# Mutating a minibinder against a Peronosporaceae reverse transcriptase zinc-binding domain-containing protein

Target sequence: MKDQGKGARVFGDAGSAFLTRPRGLWETDYRFAVAGRLNQLDTHSVLKRRRLRAHDKCRFPGCSRSETLAHVLNHCAGTMDAVRTRHDEVLKTIERKISSSTSADGDRVELRVNQTVPSLPGPALRPDLQIYNHTKRTMSVVDLAVEFKEQAADDPRTSSLARIAEIKRTKYDCVKRHLERQGWTVQLSALVYGSLVAVAGGNLAVYTEHLGLLKCDARRLDRQLYVDCIASSRRIWNLHCSMHRARQHPRGSRTASRGSRVTETGGNPSHNGHR

Starting binder sequence: GMTLNEFNEAMLVIFERYFSGELDEDEFNAERAKYQDDFERLSEEYPNLAEIFDQFLYIYGPD

The predicted pose of the binder on its target:
Amino acid sequence: MKDQGKGARVFGDAGSAFLTRPRGLWETDYRFAVAGRLNQLDTHSVLKRRRLRAHDKCRFPGCSRSETLAHVLNHCAGTMDAVRTRHDEVLKTIERKISSSTSADGDRVELRVNQTVPSLPGPALRPDLQIYNHTKRTMSVVDLAVEFKEQAADDPRTSSLARIAEIKRTKYDCVKRHLERQGWTVQLSALVYGSLVAVAGGNLAVYTEHLGLLKCDARRLDRQLYVDCIASSRRIWNLHCSMHRARQHPRGSRTASRGSRVTETGGNPSHNGHR
Amino acid sequence: GMTLNEFNEAMLVIFERYFSGELDEDEFNAERAKYQDDFERLSEEYPNLAEIFDQFLYIYGPD
């Protein structure tokens, strides 16, 4: 008996694309992502460029970096816990989908998350996900990145997202050779998502060809994870902005002059020296 | 012509009508086509707009 009538393979009135649409609050994510990609979010770098600030130093105390959107969404110490949470939530969603898919097959599948590779000598590599199918003697390394898209050169092979995918795949060549000598068939996989609207390409093929998902399941998952990354990035931006608001009127303010405020409704600058 | 904000809001409405099932794929494409001239003009003014919209179509559009 085929798995008839289950899930996204059921053709309905709205067609197969209706069954693969992402879920969530898409209007807010759309507006945030467009504003971010068009440099319309009020980072200190944007405000300096528009001559609304004298400098573009990041508002997080103790940070010496320019406050670009890339800095806020991927590198700032003040947002880094939320940045790691974005990555880890994406990884959990991938793990759950792979786990549910493989447990329906009856194969003995072992998943390892952010763990070393068993029996590998030398430096302790920690792939985001290792998938061992002991029944078929196949193994997949999956490394995940959520990256800010830099303006690419005209050659697609030099895009920041494509370069990251290649780095992730080649990082684990020694794992592949080691396990192949032990009789495993090994696939090295990279999954790359944008912190904003930034489609890397290639994820769908990884899901279908290396990880064994049905095409409709892979499209649904891939689309949902782009949306989840945008939504998480919006929360990271909001967190970063609230640090400034929370510091507008600190007790014992070091900048008591109200005329020194340039970007807030009467508040003190966010660089008052503590969290 | 349309401002960027007006264009983006019009696209949001078209996507919402597609999500709700009010528009099928052909109707969705026909509705978007009404804004083709605005899209081309705005893409000259905002160089990344075409890429951003193609990527939104991958995420939210028809297969």

All structures and binding outcomes here are predictions from modeled complexes, not measurements.

## Step 1: Q55->I + Y60->R

Q55->I + Y60->R: a much worse binder, as predicted. In the binder's third helix, isoleucine cannot reproduce Q55's hydrogen bond to target R37. Arginine keeps Y60's contact with target W26 but loses P22 and V227, a largely nonpolar patch that probably suits a ring better than a charge. The starting design stays.

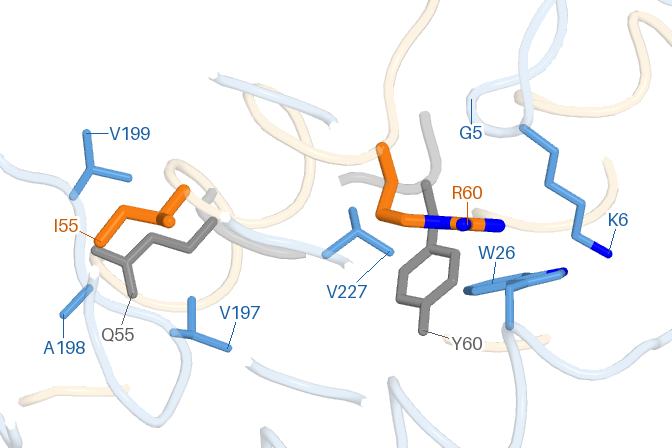
Y60->R and Q55->I near target W26, V197 and V199, with old side chains gray, new ones orange and target residues blue. Each close-up shows one of several predicted models, with close polar atoms joined by dashes; only those that persist from model to model count as bonds in the text.

## Step 2: F15->Y + I52->W + F56->W

F15->Y + I52->W + F56->W — predicted call: far worse. In helix 1, Y15 loses the phenylalanine's contact with target W26. In helix 3, W52 spreads across target Y30, A33, V34, R37 and V197, while W56 gives up V34 and V197. The bulky tryptophans may compete for room, shifting the binder. All three mutations are dropped.

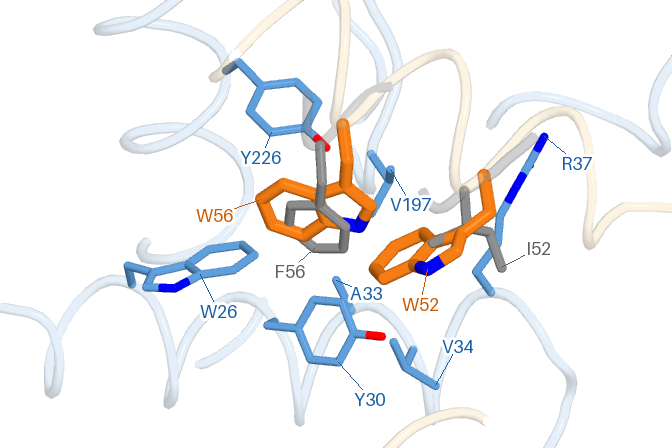
F56->W and I52->W beside target W26, Y30, V34 and R37.

## Step 3: F19->M + N48->F + F56->E

In the model, F19->M + N48->F + F56->E renders the binder far less sticky toward the target. No reliable complex emerges, so only the old contacts offer clues. Binder F19, in helix 1, lay against target R21 and W26, and N48 only grazed the target. F56 covered target Y30, V34 and V197, where burying a carboxylate is probably costly. The set is discarded.

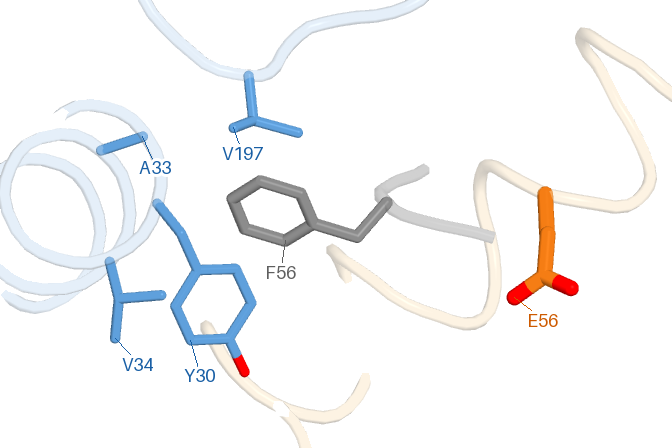
F56->E, laid onto the earlier design's pose, near target Y30, V34 and V197.

## Step 4: I52->Y + I59->Y

I52->Y + I59->Y: a much worse predicted binder, with no dependable placement. These helix 3 isoleucines fitted against the target, I52 at R37 and L38, I59 at V199 and Y226. Long, rigid tyrosines may overfill one or both sites. The isoleucines stay.

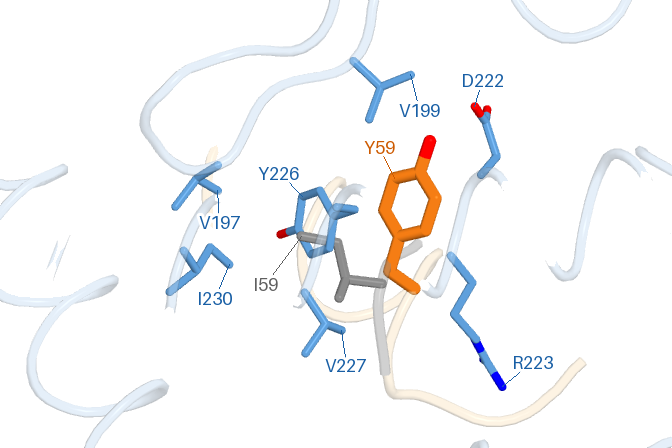
I59->Y among target V199, R223 and Y226.

## Step 5: S20->D + E51->Y + F56->W

S20->D + E51->Y + F56->W — computed call: worse. Binder position 20 makes no lasting contact either way. In helix 3, Y51 exchanges salt bridges to target R37 and K149 for packing on A152 and V197 and a hydrogen bond to the V197 backbone. W56 again leaves target V34 and V197. The new contacts apparently fail to repay those lost, and nothing is kept.

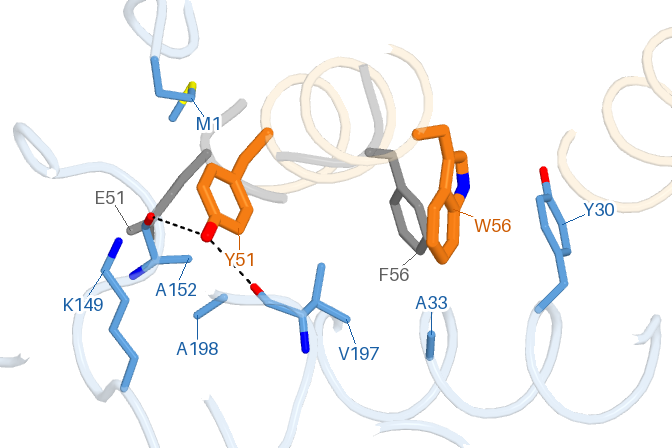
F56->W and E51->Y near target Y30, A33, K149 and V197.

## Step 6: I59->N + Y60->F + G61->Q

I59->N + Y60->F + G61->Q is predicted to make the binder far less sticky, and its position becomes uncertain. At the end of helix 3, asparagine puts a polar group where I59 met target V199 and Y226, and phenylalanine removes Y60's hydroxyl. Replacing the flexible G61 may disturb its backbone hydrogen bond to target R223. Any of these could contribute, and none is kept.

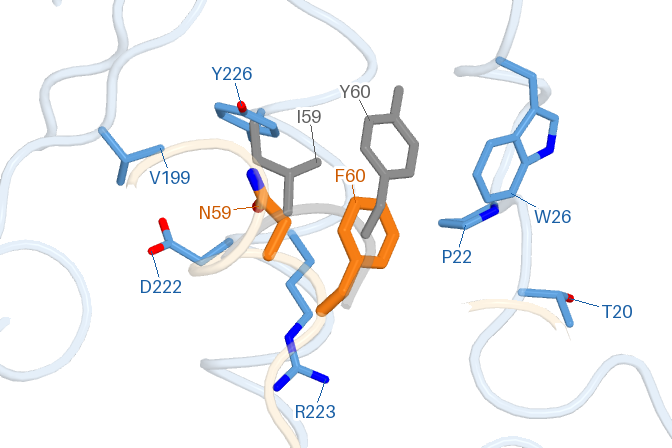
Y60->F and I59->N near target P22, W26, V199 and Y226.

## Step 7: L49->S + E51->L + D63->E

L49->S + E51->L + D63->E: a much worse binder by prediction, without a trustworthy pose. Leucine cannot form E51's salt bridges to target R37 and K149. Binder L49 only brushed target L38, though it may help support helix 3. The terminal D63->E preserves the charge that paired with target R219 and R223, making it the mildest change chemically. The starting design stands.

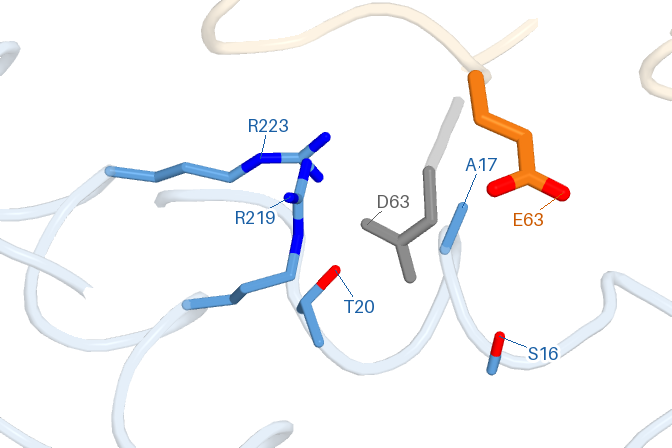
D63->E, laid onto the earlier design's pose, near target T20, R219 and R223.

## Step 8: E9->Y + L49->K + F56->I

E9->Y + L49->K + F56->I — modeled call: far worse. In helix 1, tyrosine reduces E9's salt bridge with target R31 to a glancing touch. K49 finds no steady partner, while I56 retains target Y30 and V197 but not V34. The binder shifts, and its I52 loses target L38. The missing charge pair is one plausible cause. The set is dropped.

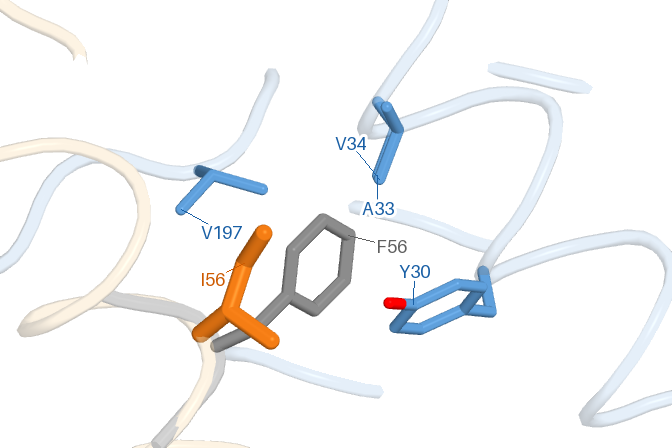
F56->I beside target Y30, V34 and V197.

## Step 9: N8->L + M11->Q + E16->Q

In the model, N8->L + M11->Q + E16->Q renders the binder stickier toward the target. All three lie in helix 1. N8 hardly reached the target, whereas L8 packs against V34 and makes a backbone hydrogen bond with Y30. Q11, like the methionine, just grazes target Y30.

Binder E16 sat close to target E27, a like charge, and neutral Q16 hydrogen-bonds to it instead. Relieved repulsion and added nonpolar packing probably both help, though their shares cannot be separated. This becomes the best design so far.

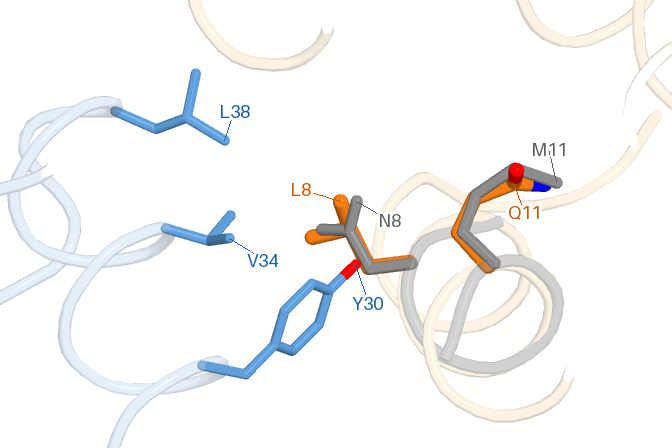
N8->L and M11->Q beside target Y30, V34 and L38.

## Step 10: Q55->N + F56->L

Q55->N + F56->L: a better predicted binder. The shorter N55 hydrogen-bonds to the backbone of target V197 in place of R37, still packing along V197, A198 and V199. L56 keeps target Y30 and V197 while releasing V34, and binder Y58 gains packing on target R223. The smaller pair may let helix 3 seat more comfortably. Both mutations carry forward.

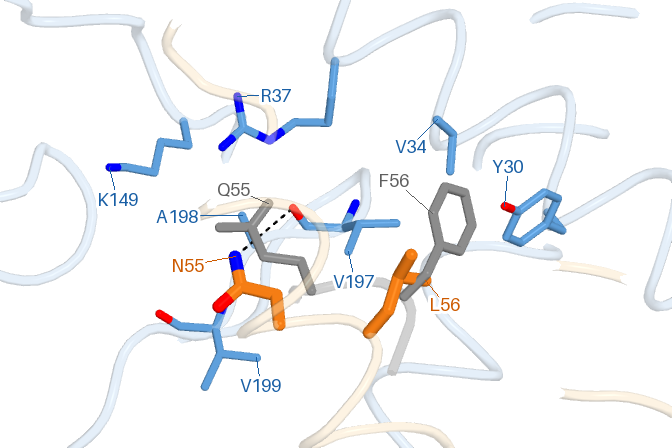
Q55->N and F56->L near target Y30, R37, V197 and V199.

## Step 11: L42->H + L57->I + D63->E

L42->H + L57->I + D63->E — predicted call: better. Position 42, in helix 2, has no steady target contact before or after, and I57, in helix 3, loses a faint touch on target R223. E63 keeps the salt bridge to R223 but not R219.

These local changes do not explain the gain. It may come from a shift in pose that brings binder L4, L8 and F15 against target Q40, L38 and Y30, respectively. All three mutations join the best design so far.

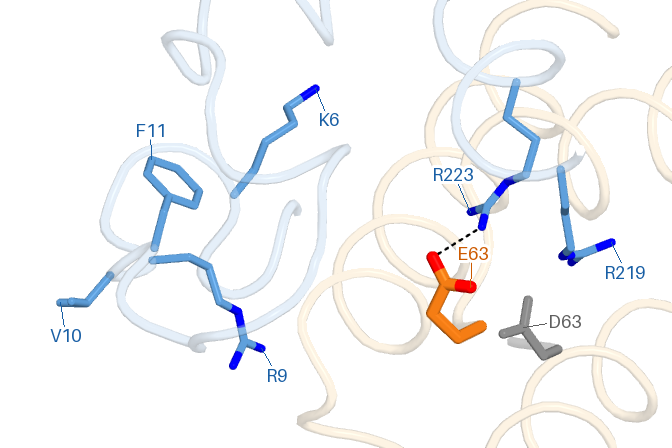
D63->E near target R219 and R223.

## Step 12: G21->N + E51->S + N55->F

G21->N + E51->S + N55->F is predicted to leave the binder far less sticky. Binder loop position 21 remains out of contact. Short, neutral S51 loses the salt bridges to target R37 and K149. F55 reaches target I230 but forfeits the hydrogen bond to the V197 backbone. Extra nonpolar surface seems a poor substitute for these polar anchors, and the step 11 design stays.

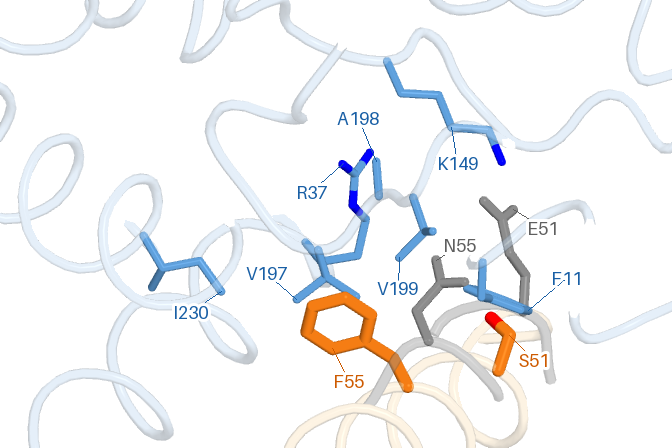
N55->F and E51->S near target R37, K149, V197 and I230.

## Step 13: E51->R + N55->Q + I59->M

E51->R + N55->Q + I59->M: a much worse binder in the computation. The binder adopts a different pose, with none of these helix 3 positions in steady contact. Glutamine at 55 sat in the starting interface, so suspicion falls more on placing arginine opposite the target's positive R37 and K149, or on losing I59's fit against V199, Y226 and V227. The set is discarded.

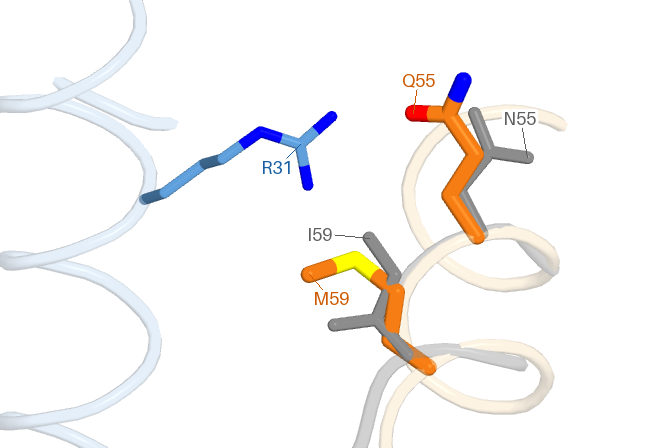
I59->M and N55->Q, with the old binder laid onto the new pose and target R31 drawn.

## Step 14: E9->Q + L12->M + F15->V

E9->Q + L12->M + F15->V — computed call: far worse. Along helix 1, Q9 reduces the salt bridge with target R31 to a hydrogen bond. M12 preserves the packing on target E27 and Y30, but V15, apparently too short, loses Y30. The distant salt bridge between binder E63 and target R223 also disappears. None of the three is kept.

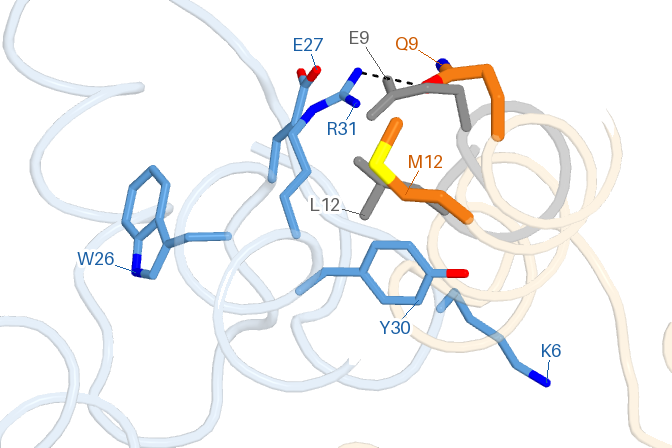
L12->M and E9->Q beside target E27, Y30 and R31.

## Step 15: Q16->M + E22->Q + L49->A

In the model, Q16->M + E22->Q + L49->A renders the binder far less sticky, with no convincing complex. Methionine cannot donate Q16's hydrogen bond to target E27, and alanine removes most of the side chain with which L49 now packs on target L38. Binder E22, in a loop, had no steady contact to lose. The best design so far is unchanged.

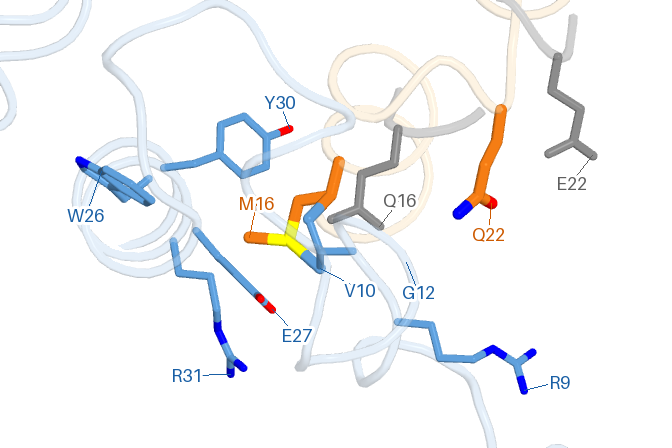
Q16->M and E22->Q, with target W26, E27 and Y30 drawn.

## Step 16: E22->Q + I59->V + P62->N

E22->Q + I59->V + P62->N: essentially no change in predicted binding. Q22 stays clear of the target, suggesting that the other mutations drove the loss in step 15. V59 keeps target Y226 and V227, loses V199, and switches its backbone hydrogen bond from R223 to R23. N62, in the tail, remains peripheral. Binder Q16 loses target E27 while G61 gains R23, so the changes may offset each other. The step 11 design stays.

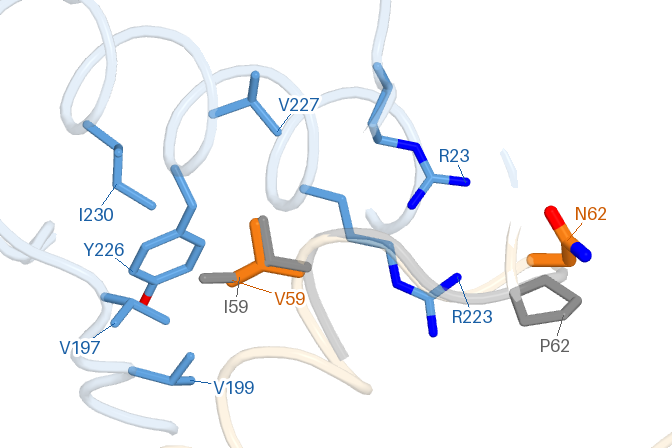
I59->V and P62->N near target R23, R223, Y226 and V227.

## Step 17: E22->K + L56->I

E22->K + L56->I — predicted call: no real difference. Reversing the charge at binder position 22 creates no contact. I56 holds target Y30 but loses V197. Isoleucine is tolerated in this setting, hinting that the loss in step 8 owed more to its companion mutations or the earlier background. Neither change is adopted.

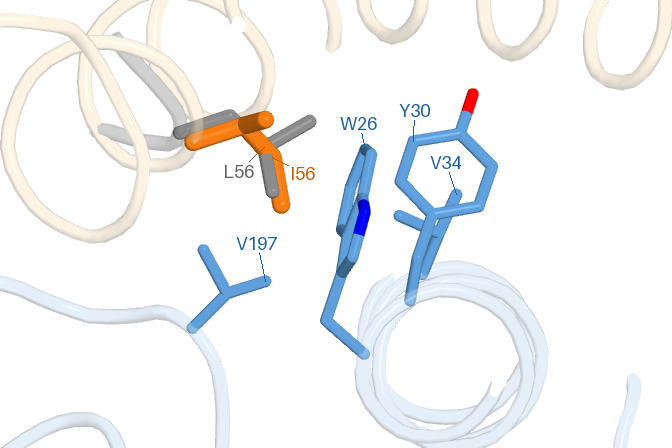
L56->I beside target W26, Y30, V34 and V197.

## Step 18: G21->L + L56->R + Y60->W

G21->L + L56->R + Y60->W is expected to make the binder far less sticky. R56 loses target Y30 and V197, and W60 leaves target F18, W26, V227 and I230 for V199. As the binder shifts, its L21 meets target R220 and R223, but L4 and L8 lose target L38. Charge at 56 and bulk at 60 may each dislodge helix 3. The set is dropped.

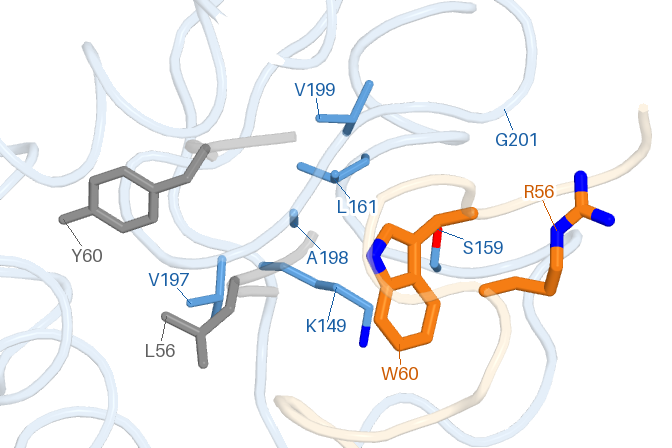
Y60->W and L56->R, with the old binder laid onto the new pose, near target V197, A198 and V199.

## What this target wants from a binder

The best design overall comes from step 11 and carries N8->L + M11->Q + E16->Q + L42->H + Q55->N + F56->L + L57->I + D63->E. Its interface is confidently modeled, and it is predicted to bind far better than the start.

Final binder sequence: GMTLNEFLEAQLVIFQRYFSGELDEDEFNAERAKYQDDFERHSEEYPNLAEIFDNLIYIYGPE

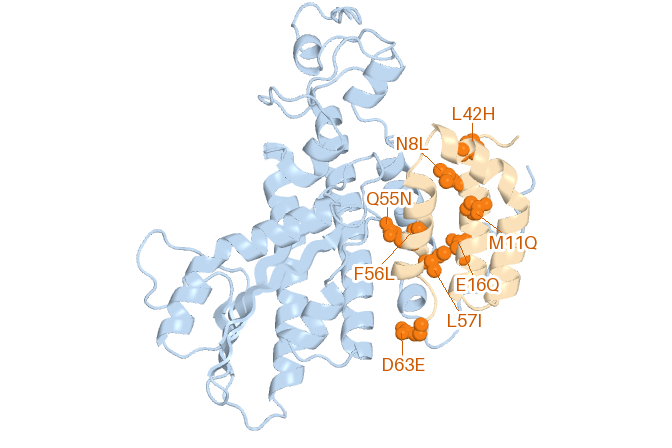
The whole final complex, with the target pale blue, the binder pale orange and side chains that differ from the start as orange spheres.

Mutations came in groups, so each position's preference is an inference. The predictions favor medium-sized nonpolar side chains at binder positions 8, 49, 52 and 56, covering target Y30, V34, L38 and V197, and a compact branched one at 59, against Y226 and V227. They favor keeping the binder's rings: F15 on target Y30, F19 and Y60 on F18 and W26, and Y58 on Y226, with a hydrogen bond to D222.

Around this core, they favor acidic side chains at binder 9, 51 and 63, facing target R31, R37 with K149, and R223, respectively. Neutral amides suit 16, beside target E27, and 55, where asparagine reaches the V197 backbone. Binder position 22 appears permissive.

The predictions argue against charges at 56 or 60, larger rings at 52, 56, 59 or 60, an acid facing target E27, and giving up the glutamates at 9 and 51.